How does a binder grip a surface where greasy side chains lie among hydroxyl groups and charges? It has to shield the nonpolar atoms from water without stranding the polar ones. Our example is the carrier domain of the polyketide synthase ThaH from Burkholderia thailandensis, paired with a two-helix minibinder of 72 residues. All structures and binding effects here are computed, not measured.

Target: GLVGGLEGEVLALWRETLKVGDIGPTDGFFDAGGDSILAVALAARIEQRFGVTFSATTLFKYACVRDIAGYIASAE

Starting binder: SELDEEEAMLEILLRMLRKGRRKVKRMLKDAEEKGAPKDVIDYLRYMVRLFNAHIREPEDLLAEVRAAKAAQ

Computed backbone of the complex, before any changes:
């Protein structure tokens, strides 16, 4: 579905930002080795790619790929 | 309470963001002192601006949560 396609796109941005390939859609960003510098960078990339409002606060609340994709889908 | 939980979450987030901002500011100062390439310095300045913007939202939210708790 549409959310599943967004999951793939968000996962790609995550892997580019964190430089890791072994991440599932329900793994938490900070649990997977994300820090605040990477969080700010990822949030900016999500805003640029999808045209949605997305901040470090948003990432803290929607901390995995699946939750981020759901957020993006509801905001579009 | 939900307000106590939100306050704790925002405090943790702000601590992380402020620590990250301090680190990027230190990296920028070091790069400027060493005469790093312009694109490196421009990127670090951009990152400082991103941190400033991303810190403002949870600061505002934390103030709102604390005001709500004080009104109870």
């Amino acid at each position: 579905g549409l959310v599943g396609g967004l999951e793939g796109e968000v996962l790609a941005l995550w892997r580019e930002t964190l430089k890791v390939g072994d991440i599932g859609p329900t793994d938490g960003f900070f649990d997977a080795g994300g820090d605040s510098i990477l969080a700010v960078a990822l949030a900016a990339r999500i805003e640029q790619r999808f045209g949605v409002t997305f901040s470090a606060t948003t990432l803290f609340k929607y901390a995995c790929v699946r939750d981020i994709a759901g957020y993006i889908a509801s905001a579009e | 309470s939900e307000l106590d939980e939100e306050e704790a979450m925002l405090e943790i987030l702000l601590r992380m963001l402020r620590k990250g901002r301090r680190k990027v500011k230190r990296m920028l100062k070091d790069a400027e002192e060493k005469g790093a390439p312009k694109d490196v310095i421009d990127y670090l300045r951009y990152m400082v601006r991103l941190f400033n913007a991303h810190i403002r939202e949870p600061e505002d939210l934390l103030a709102e949560v604390r005001a709500a708790k004080a009104a109870q």

Each variant is built on the best design so far, the baseline, and compared with it. Residues belong to the binder unless marked as the target's.

## Variant 1: I12T

I12, in helix 1, only grazes target F60. Variant I12T shows essentially no change in predicted affinity, and the baseline stays. Threonine rests against the same ring, so this position seems to tolerate a smaller, more polar side chain.

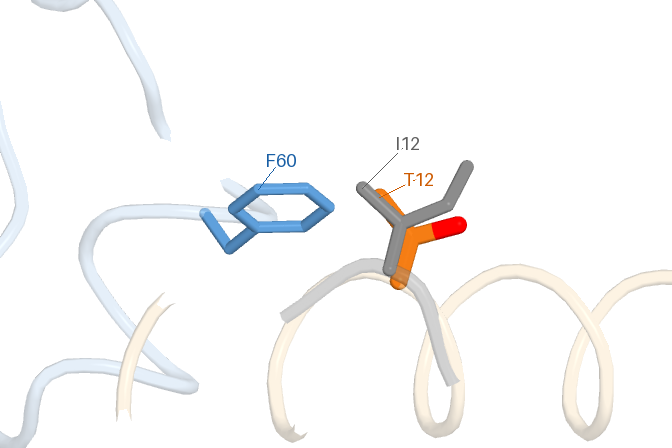
I12T beside target F60, with the old side chain gray, the new one orange and the target blue. Here and below, any dashes link polar atoms that lie close in one sampled model; the description keeps to bonds found in a majority of the models.

## Variant 2: F51M

F51, in helix 2, lies against target S36, I37 and V40. As a result of F51M, predicted affinity is gained, and this becomes the baseline. Methionine keeps only target V40, while L17 now meets target S36. A flexible chain may let the neighbors settle better than a rigid ring does.

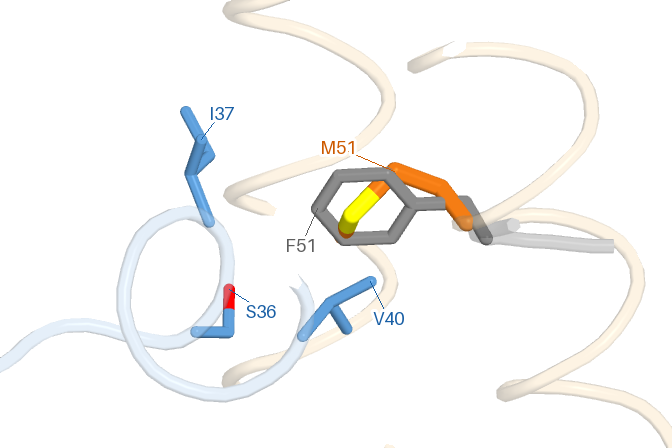
F51M with target S36, I37 and V40.

## Variant 3: L13M/K23V/L61E

In helix 1, L13 touches target T57 and F60, and K23 touches target I37; in helix 2, L61 brushes target T57. L13M/K23V/L61E leaves the modelled hold far looser and is dropped. M13 and V23 keep those partners, E61 skims target T57 and K61, and I12 loses target F60. These small shifts do not explain so large a loss.

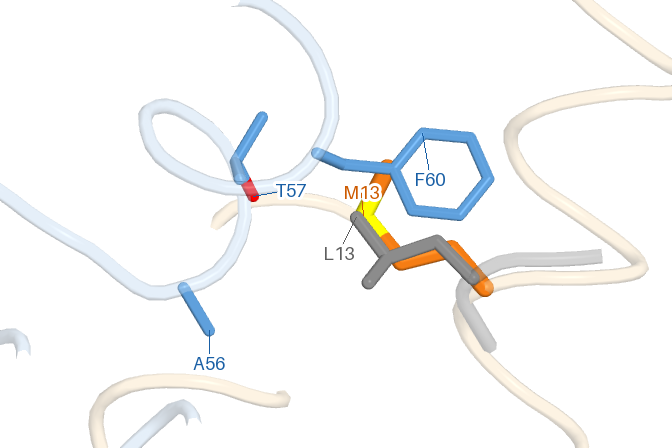
L13M with target A56, T57 and F60.

## Variant 4: L10Y/A53R/P58A

L10 in helix 1 and A53 in helix 2 have no steady partner, and P58 grazes target T57. Variant L10Y/A53R/P58A shows a predicted gain in affinity, and all three substitutions enter the baseline.

Y10 lies against target T57 and hydrogen-bonds to target K61, while R53 forms a salt bridge with target E47. L13 also gains target A56, and L61 gains target T57. A58 makes little contact, but replacing proline may steady helix 2. Any of the three could contribute.

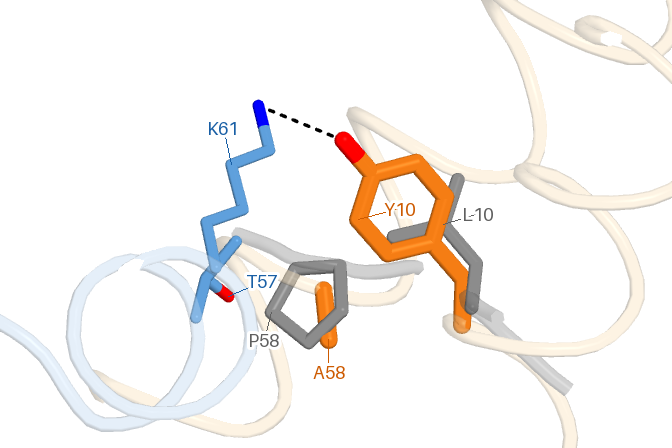
L10Y and P58A with target T57 and K61.

## Variant 5: M51F/E57Q/A58Y

Along helix 2, M51 now touches target S36 and V40, E57 hydrogen-bonds to target S55, and A58 skims target T57. As a result of M51F/E57Q/A58Y, much predicted affinity is lost, and the baseline stands. The complex cannot be modelled reliably. Restoring F51 plausibly contributes, but the other substitutions may too.

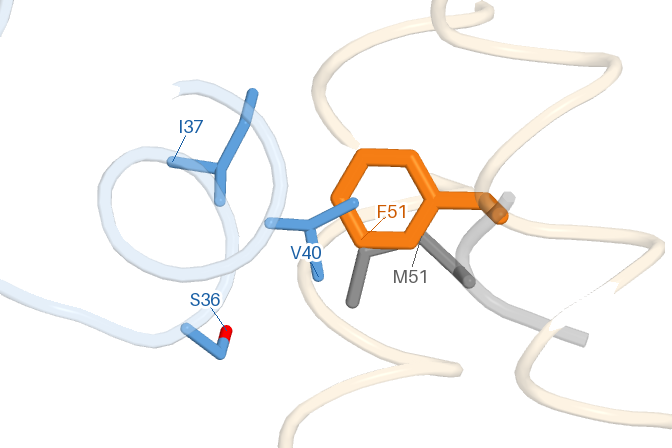
M51F with target S36, I37 and V40.

## Variant 6: K23Q/V40R/R53A

K23 touches target I37, R53 pairs with target E47, and the binder's own V40, in helix 2, has no steady partner. K23Q/V40R/R53A leaves the predicted hold about as it was and is not adopted. Q23 still meets target I37, the salt bridge disappears, and E57 gains a hydrogen bond to target T57. Either the bridge is worth little or the other changes offset its loss.

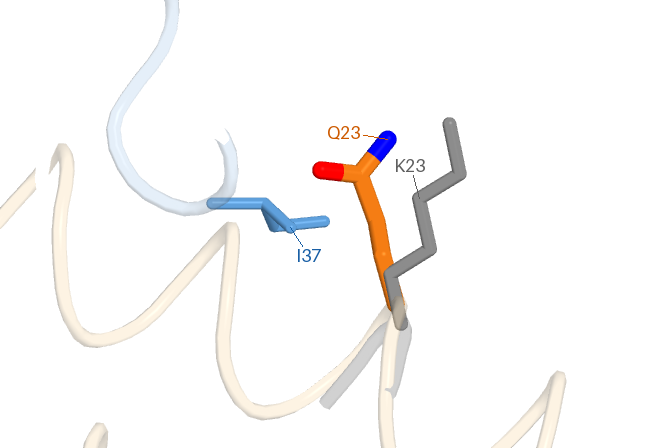
K23Q with target I37.

## Variant 7: L13F

L13 sits against target A56, T57 and F60. Variant L13F shows a large loss in predicted affinity and is discarded. Phenylalanine reaches the same residues, but M51 loses target S36. The ring is probably too bulky here and shifts the binder: keeping the same neighbors does not guarantee the same fit.

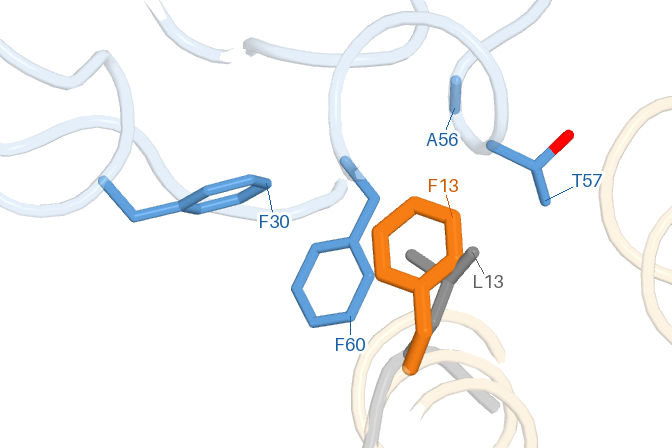
L13F with target F30, A56, T57 and F60.

## Variant 8: E6W/M9Y/R53K

Early in helix 1, E6 grazes target K61 and M9 covers target F60 and K61; R53 bridges to target E47. With E6W/M9Y/R53K, predicted affinity falls sharply, so the baseline stays. W6 leans on target K61, Y9 keeps only target F60, and K53 hardly reaches target E47. Y10 loses its hydrogen bond to target K61, perhaps because the new rings crowd that lysine.

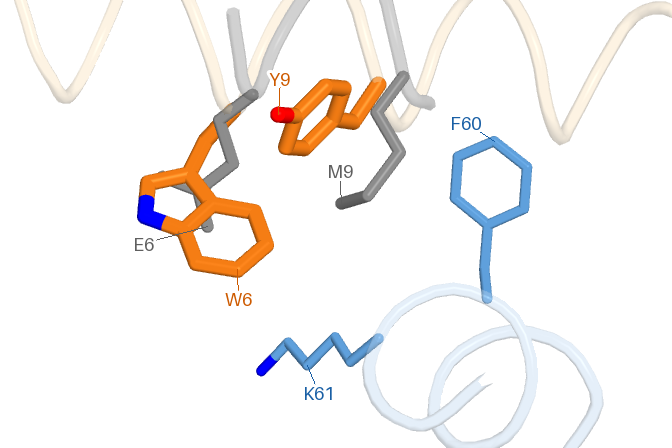
M9Y and E6W with target F60 and K61.

## Variant 9: G20V/H54F/E57R

G20, in helix 1, skims target S36 and I37. H54, in helix 2, touches target V40, S55 and A56, hydrogen-bonding to that alanine's backbone, and E57 bonds to target S55. G20V/H54F/E57R leaves the predicted hold far looser and is dropped. No dependable binding geometry emerges. Phenylalanine cannot make histidine's hydrogen bond, but added bulk at 20 or reversed charge at 57 could also be responsible.

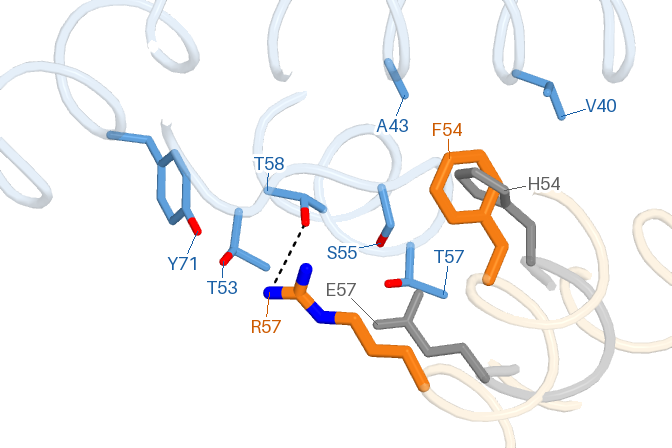
H54F and E57R with nearby target residues, including V40, S55 and T57.

## Variant 10: K38D

K38, in helix 2, makes no lasting contact with the target. Variant K38D shows about the same predicted affinity and is not kept. Aspartate finds no partner either, so the charge reversal is probably too distant to matter.

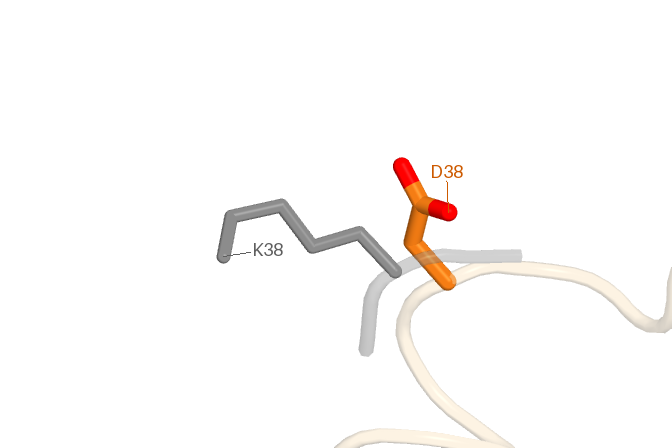
K38D, with no target residue near enough to draw.

## Variant 11: M16R

M16, in helix 1, nestles against target F30 and F60, and its backbone hydrogen-bonds to target S36. As a result of M16R, predicted affinity is lost, and methionine stays. The backbone bond survives, but both ring contacts vanish. This aromatic patch seems to prefer a nonpolar chain to a charge that is costly to remove from water.

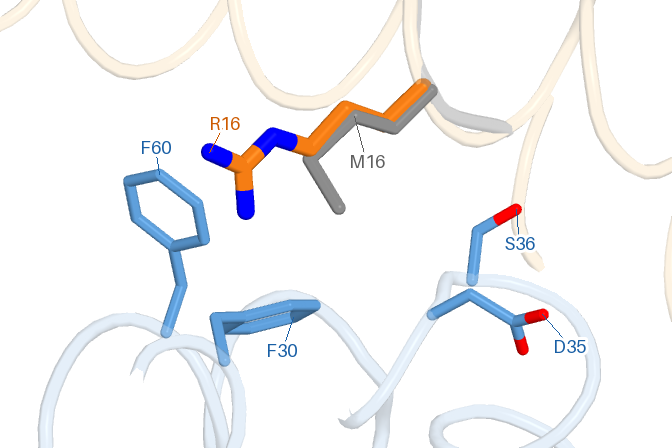
M16R with target F30, D35, S36 and F60.

## Variant 12: E6D/M51F/R53A

E6 brushes target K61, M51 touches target S36 and V40, and R53 pairs with target E47. E6D/M51F/R53A leaves the modelled hold looser and is set aside. D6 and A53 lack steady partners, F51 adds target I37, and E57 gains a bond to target T57. Since R53A is tolerated in variant 6, and variant 2 favors methionine, F51 is the likeliest suspect.

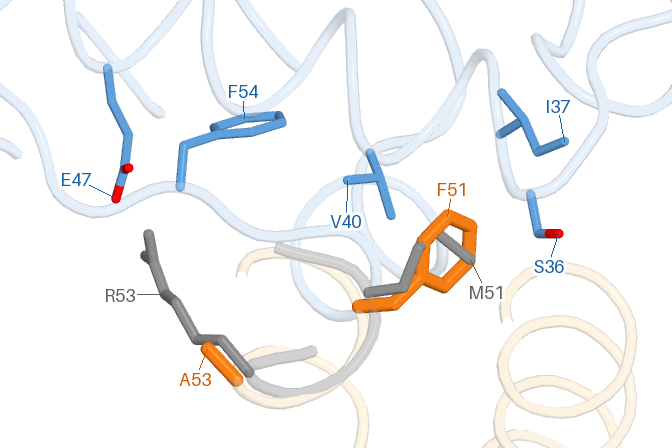
M51F and R53A with target residues including S36, I37, V40 and E47.

## Variant 13: M9I/G20P/Y46A

M9 covers target F60 and K61, G20 skims target S36 and I37, and Y46, in helix 2, grazes target A44. Variant M9I/G20P/Y46A shows a large predicted loss and is dropped. I9 keeps only target F60, P20 meets target I37, and A46 has no partner. K23 loses target I37, and M51 loses target S36. Proline may distort helix 1, though its effect is not isolated.

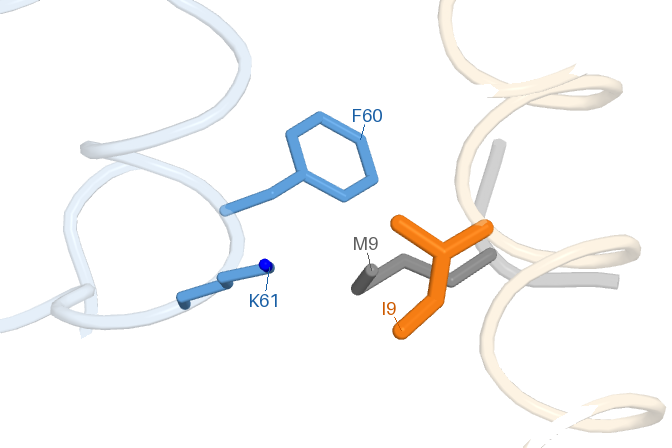
M9I with target F60 and K61.

## Variant 14: M51F/R53A/H54Q

M51 touches target S36 and V40, R53 bridges to target E47, and H54 meets target V40, S55 and A56. As a result of M51F/R53A/H54Q, predicted affinity is lost, and the baseline stands. Q54 keeps the bond to the backbone of target A56 but leaves target V40. F51 adds target I37, the salt bridge goes, and Y10 slips off target T57. Variant 12 shares M51F/R53A and fares similarly, so glutamine need not be the cause.

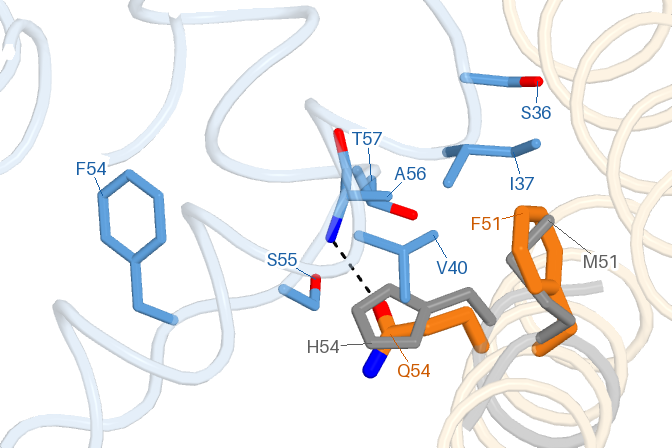
H54Q and M51F with target residues including I37, V40, S55 and A56.

## Variant 15: H54N

H54 lies against target V40, S55 and A56 and bonds to that alanine's backbone. H54N leaves the predicted hold tighter and becomes the baseline. Asparagine retains the hydrogen bond and the contact with target V40 but sheds the other packing, and L13 loses target A56. A compact amide may satisfy the backbone with less crowding than a ring.

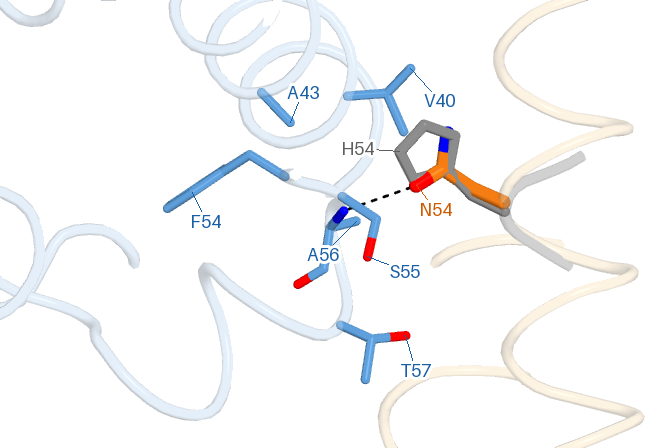
H54N with target residues including V40, S55 and A56.

## Variant 16: V48L

V48, in helix 2, has no steady partner on the target. Variant V48L shows no appreciable change in predicted affinity, and valine stays. Leucine also makes no lasting contact, so its extra carbon presumably adds nothing to the interface.

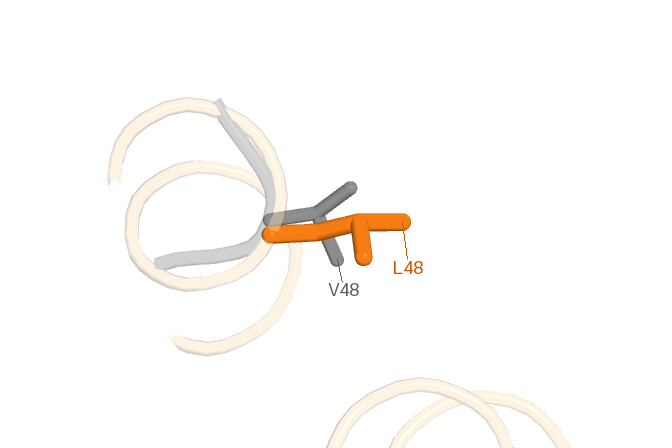
V48L, with no target residue near enough to draw.

## Variant 17: L17W/K23L/V24I

In helix 1, L17 lightly touches target S36, V40 and A56, while K23 and V24 rest on target I37. As a result of L17W/K23L/V24I, much predicted affinity is lost, and the variant is discarded. The binder's placement is too uncertain to read contacts. Tryptophan may overfill the space at 17, but the other substitutions cannot be cleared.

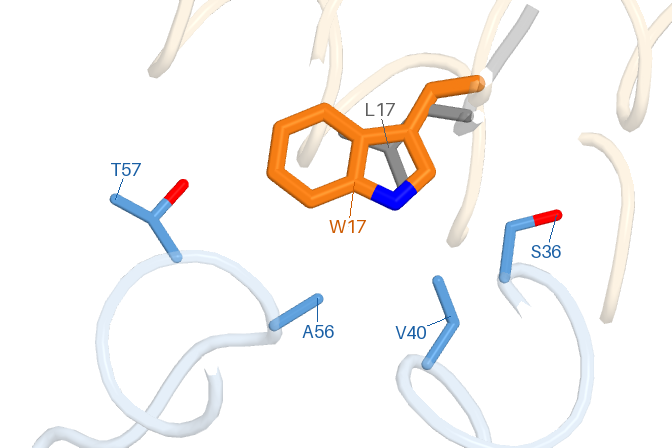
L17W with target S36, V40, A56 and T57.

## Variant 18: M47Y

M47, in helix 2, rests on target A41. M47Y leaves the predicted hold looser and is not kept. Tyrosine instead lies against target I37 and hydrogen-bonds to its backbone, while L17 gains target S36. The new bond apparently does not repay the lost alanine contact or the cost of taking a hydroxyl out of water.

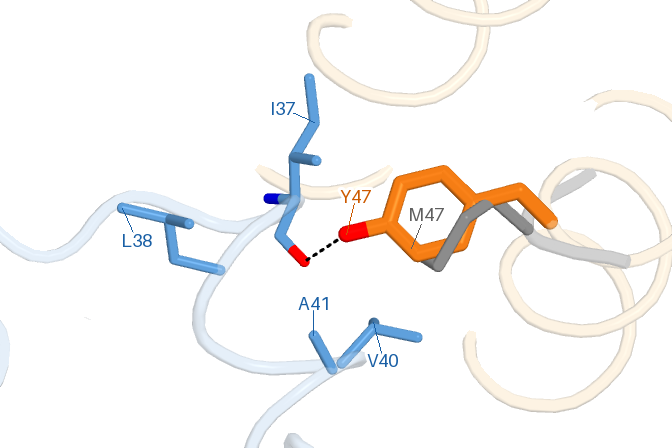
M47Y with target I37, L38, V40 and A41.

## Variant 19: M47P/L50H/E57L

Along helix 2, M47 touches target A41, L50 touches target V40, and E57 bonds to target S55. Variant M47P/L50H/E57L shows a large loss in predicted affinity and is dropped. P47 shifts to target I37, H50 meets target V40 and A44, and L57 only grazes target S55 and T57. A helix-breaking proline, a polar ring on a nonpolar patch and a missing hydrogen bond could each contribute.

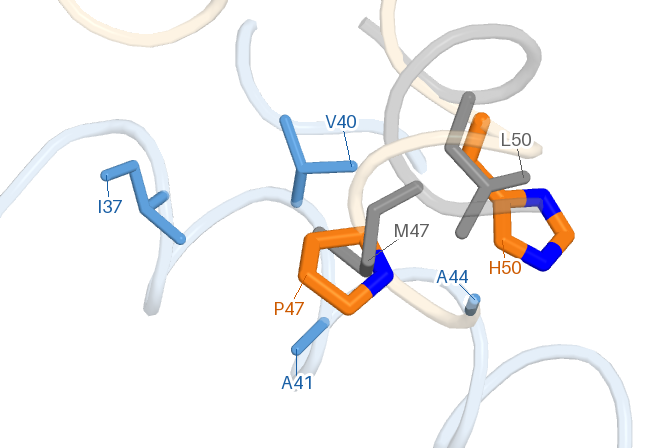
L50H and M47P with target I37, V40, A41 and A44.

## What the target asks of a binder

The best design is variant 15, which carries L10Y/F51M/A53R/H54N/P58A. It is predicted to bind far better than the starting binder, and its interface is modelled with confidence.

Final binder: SELDEEEAMYEILLRMLRKGRRKVKRMLKDAEEKGAPKDVIDYLRYMVRLMNRNIREAEDLLAEVRAAKAAQ

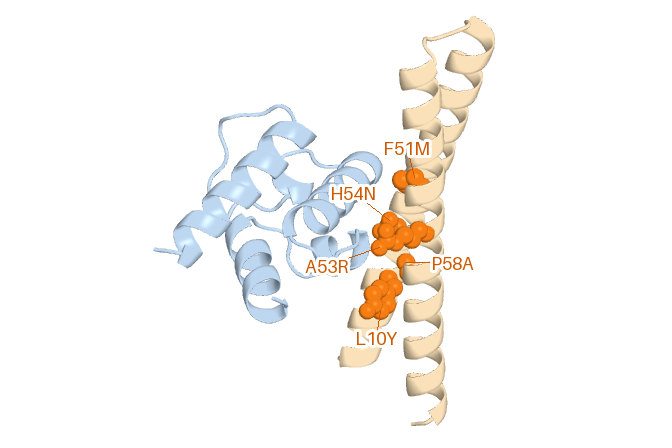
The final complex, with the target pale blue, the binder pale orange and the side chains changed from the start as orange spheres.

The predictions favor a nonpolar core of aliphatic side chains. On helix 1, M9, L13 and M16 cover target F60, with M16 also reaching target F30, while K23 and V24 rest on target I37. On helix 2, M47 meets target A41, and L50 and M51 cover target V40. Single substitutions favor leucine over phenylalanine at 13, methionine over the aromatics tried at 47 and 51, and methionine over arginine at 16.

Around this core, the predictions favor polar groups matched to partners. The clearest case is the compact N54, bonded to the backbone of target A56. E57 bonds to target S55, and Y10 bonds to target K61 while joining L61 against target T57. R53 pairs with target E47, though that bridge may be dispensable. Positions 10, 53, 57 and 58 change only alongside others, so their individual worth is uncertain.

The predictions argue against extra aromatic bulk in the core and against arginine on the target's aromatic patch. Less directly, they disfavor new prolines in the helices and loss of the hydrogen bonds at 10, 54 and 57. They appear to reward a comfortable fit more than a longer list of contacts.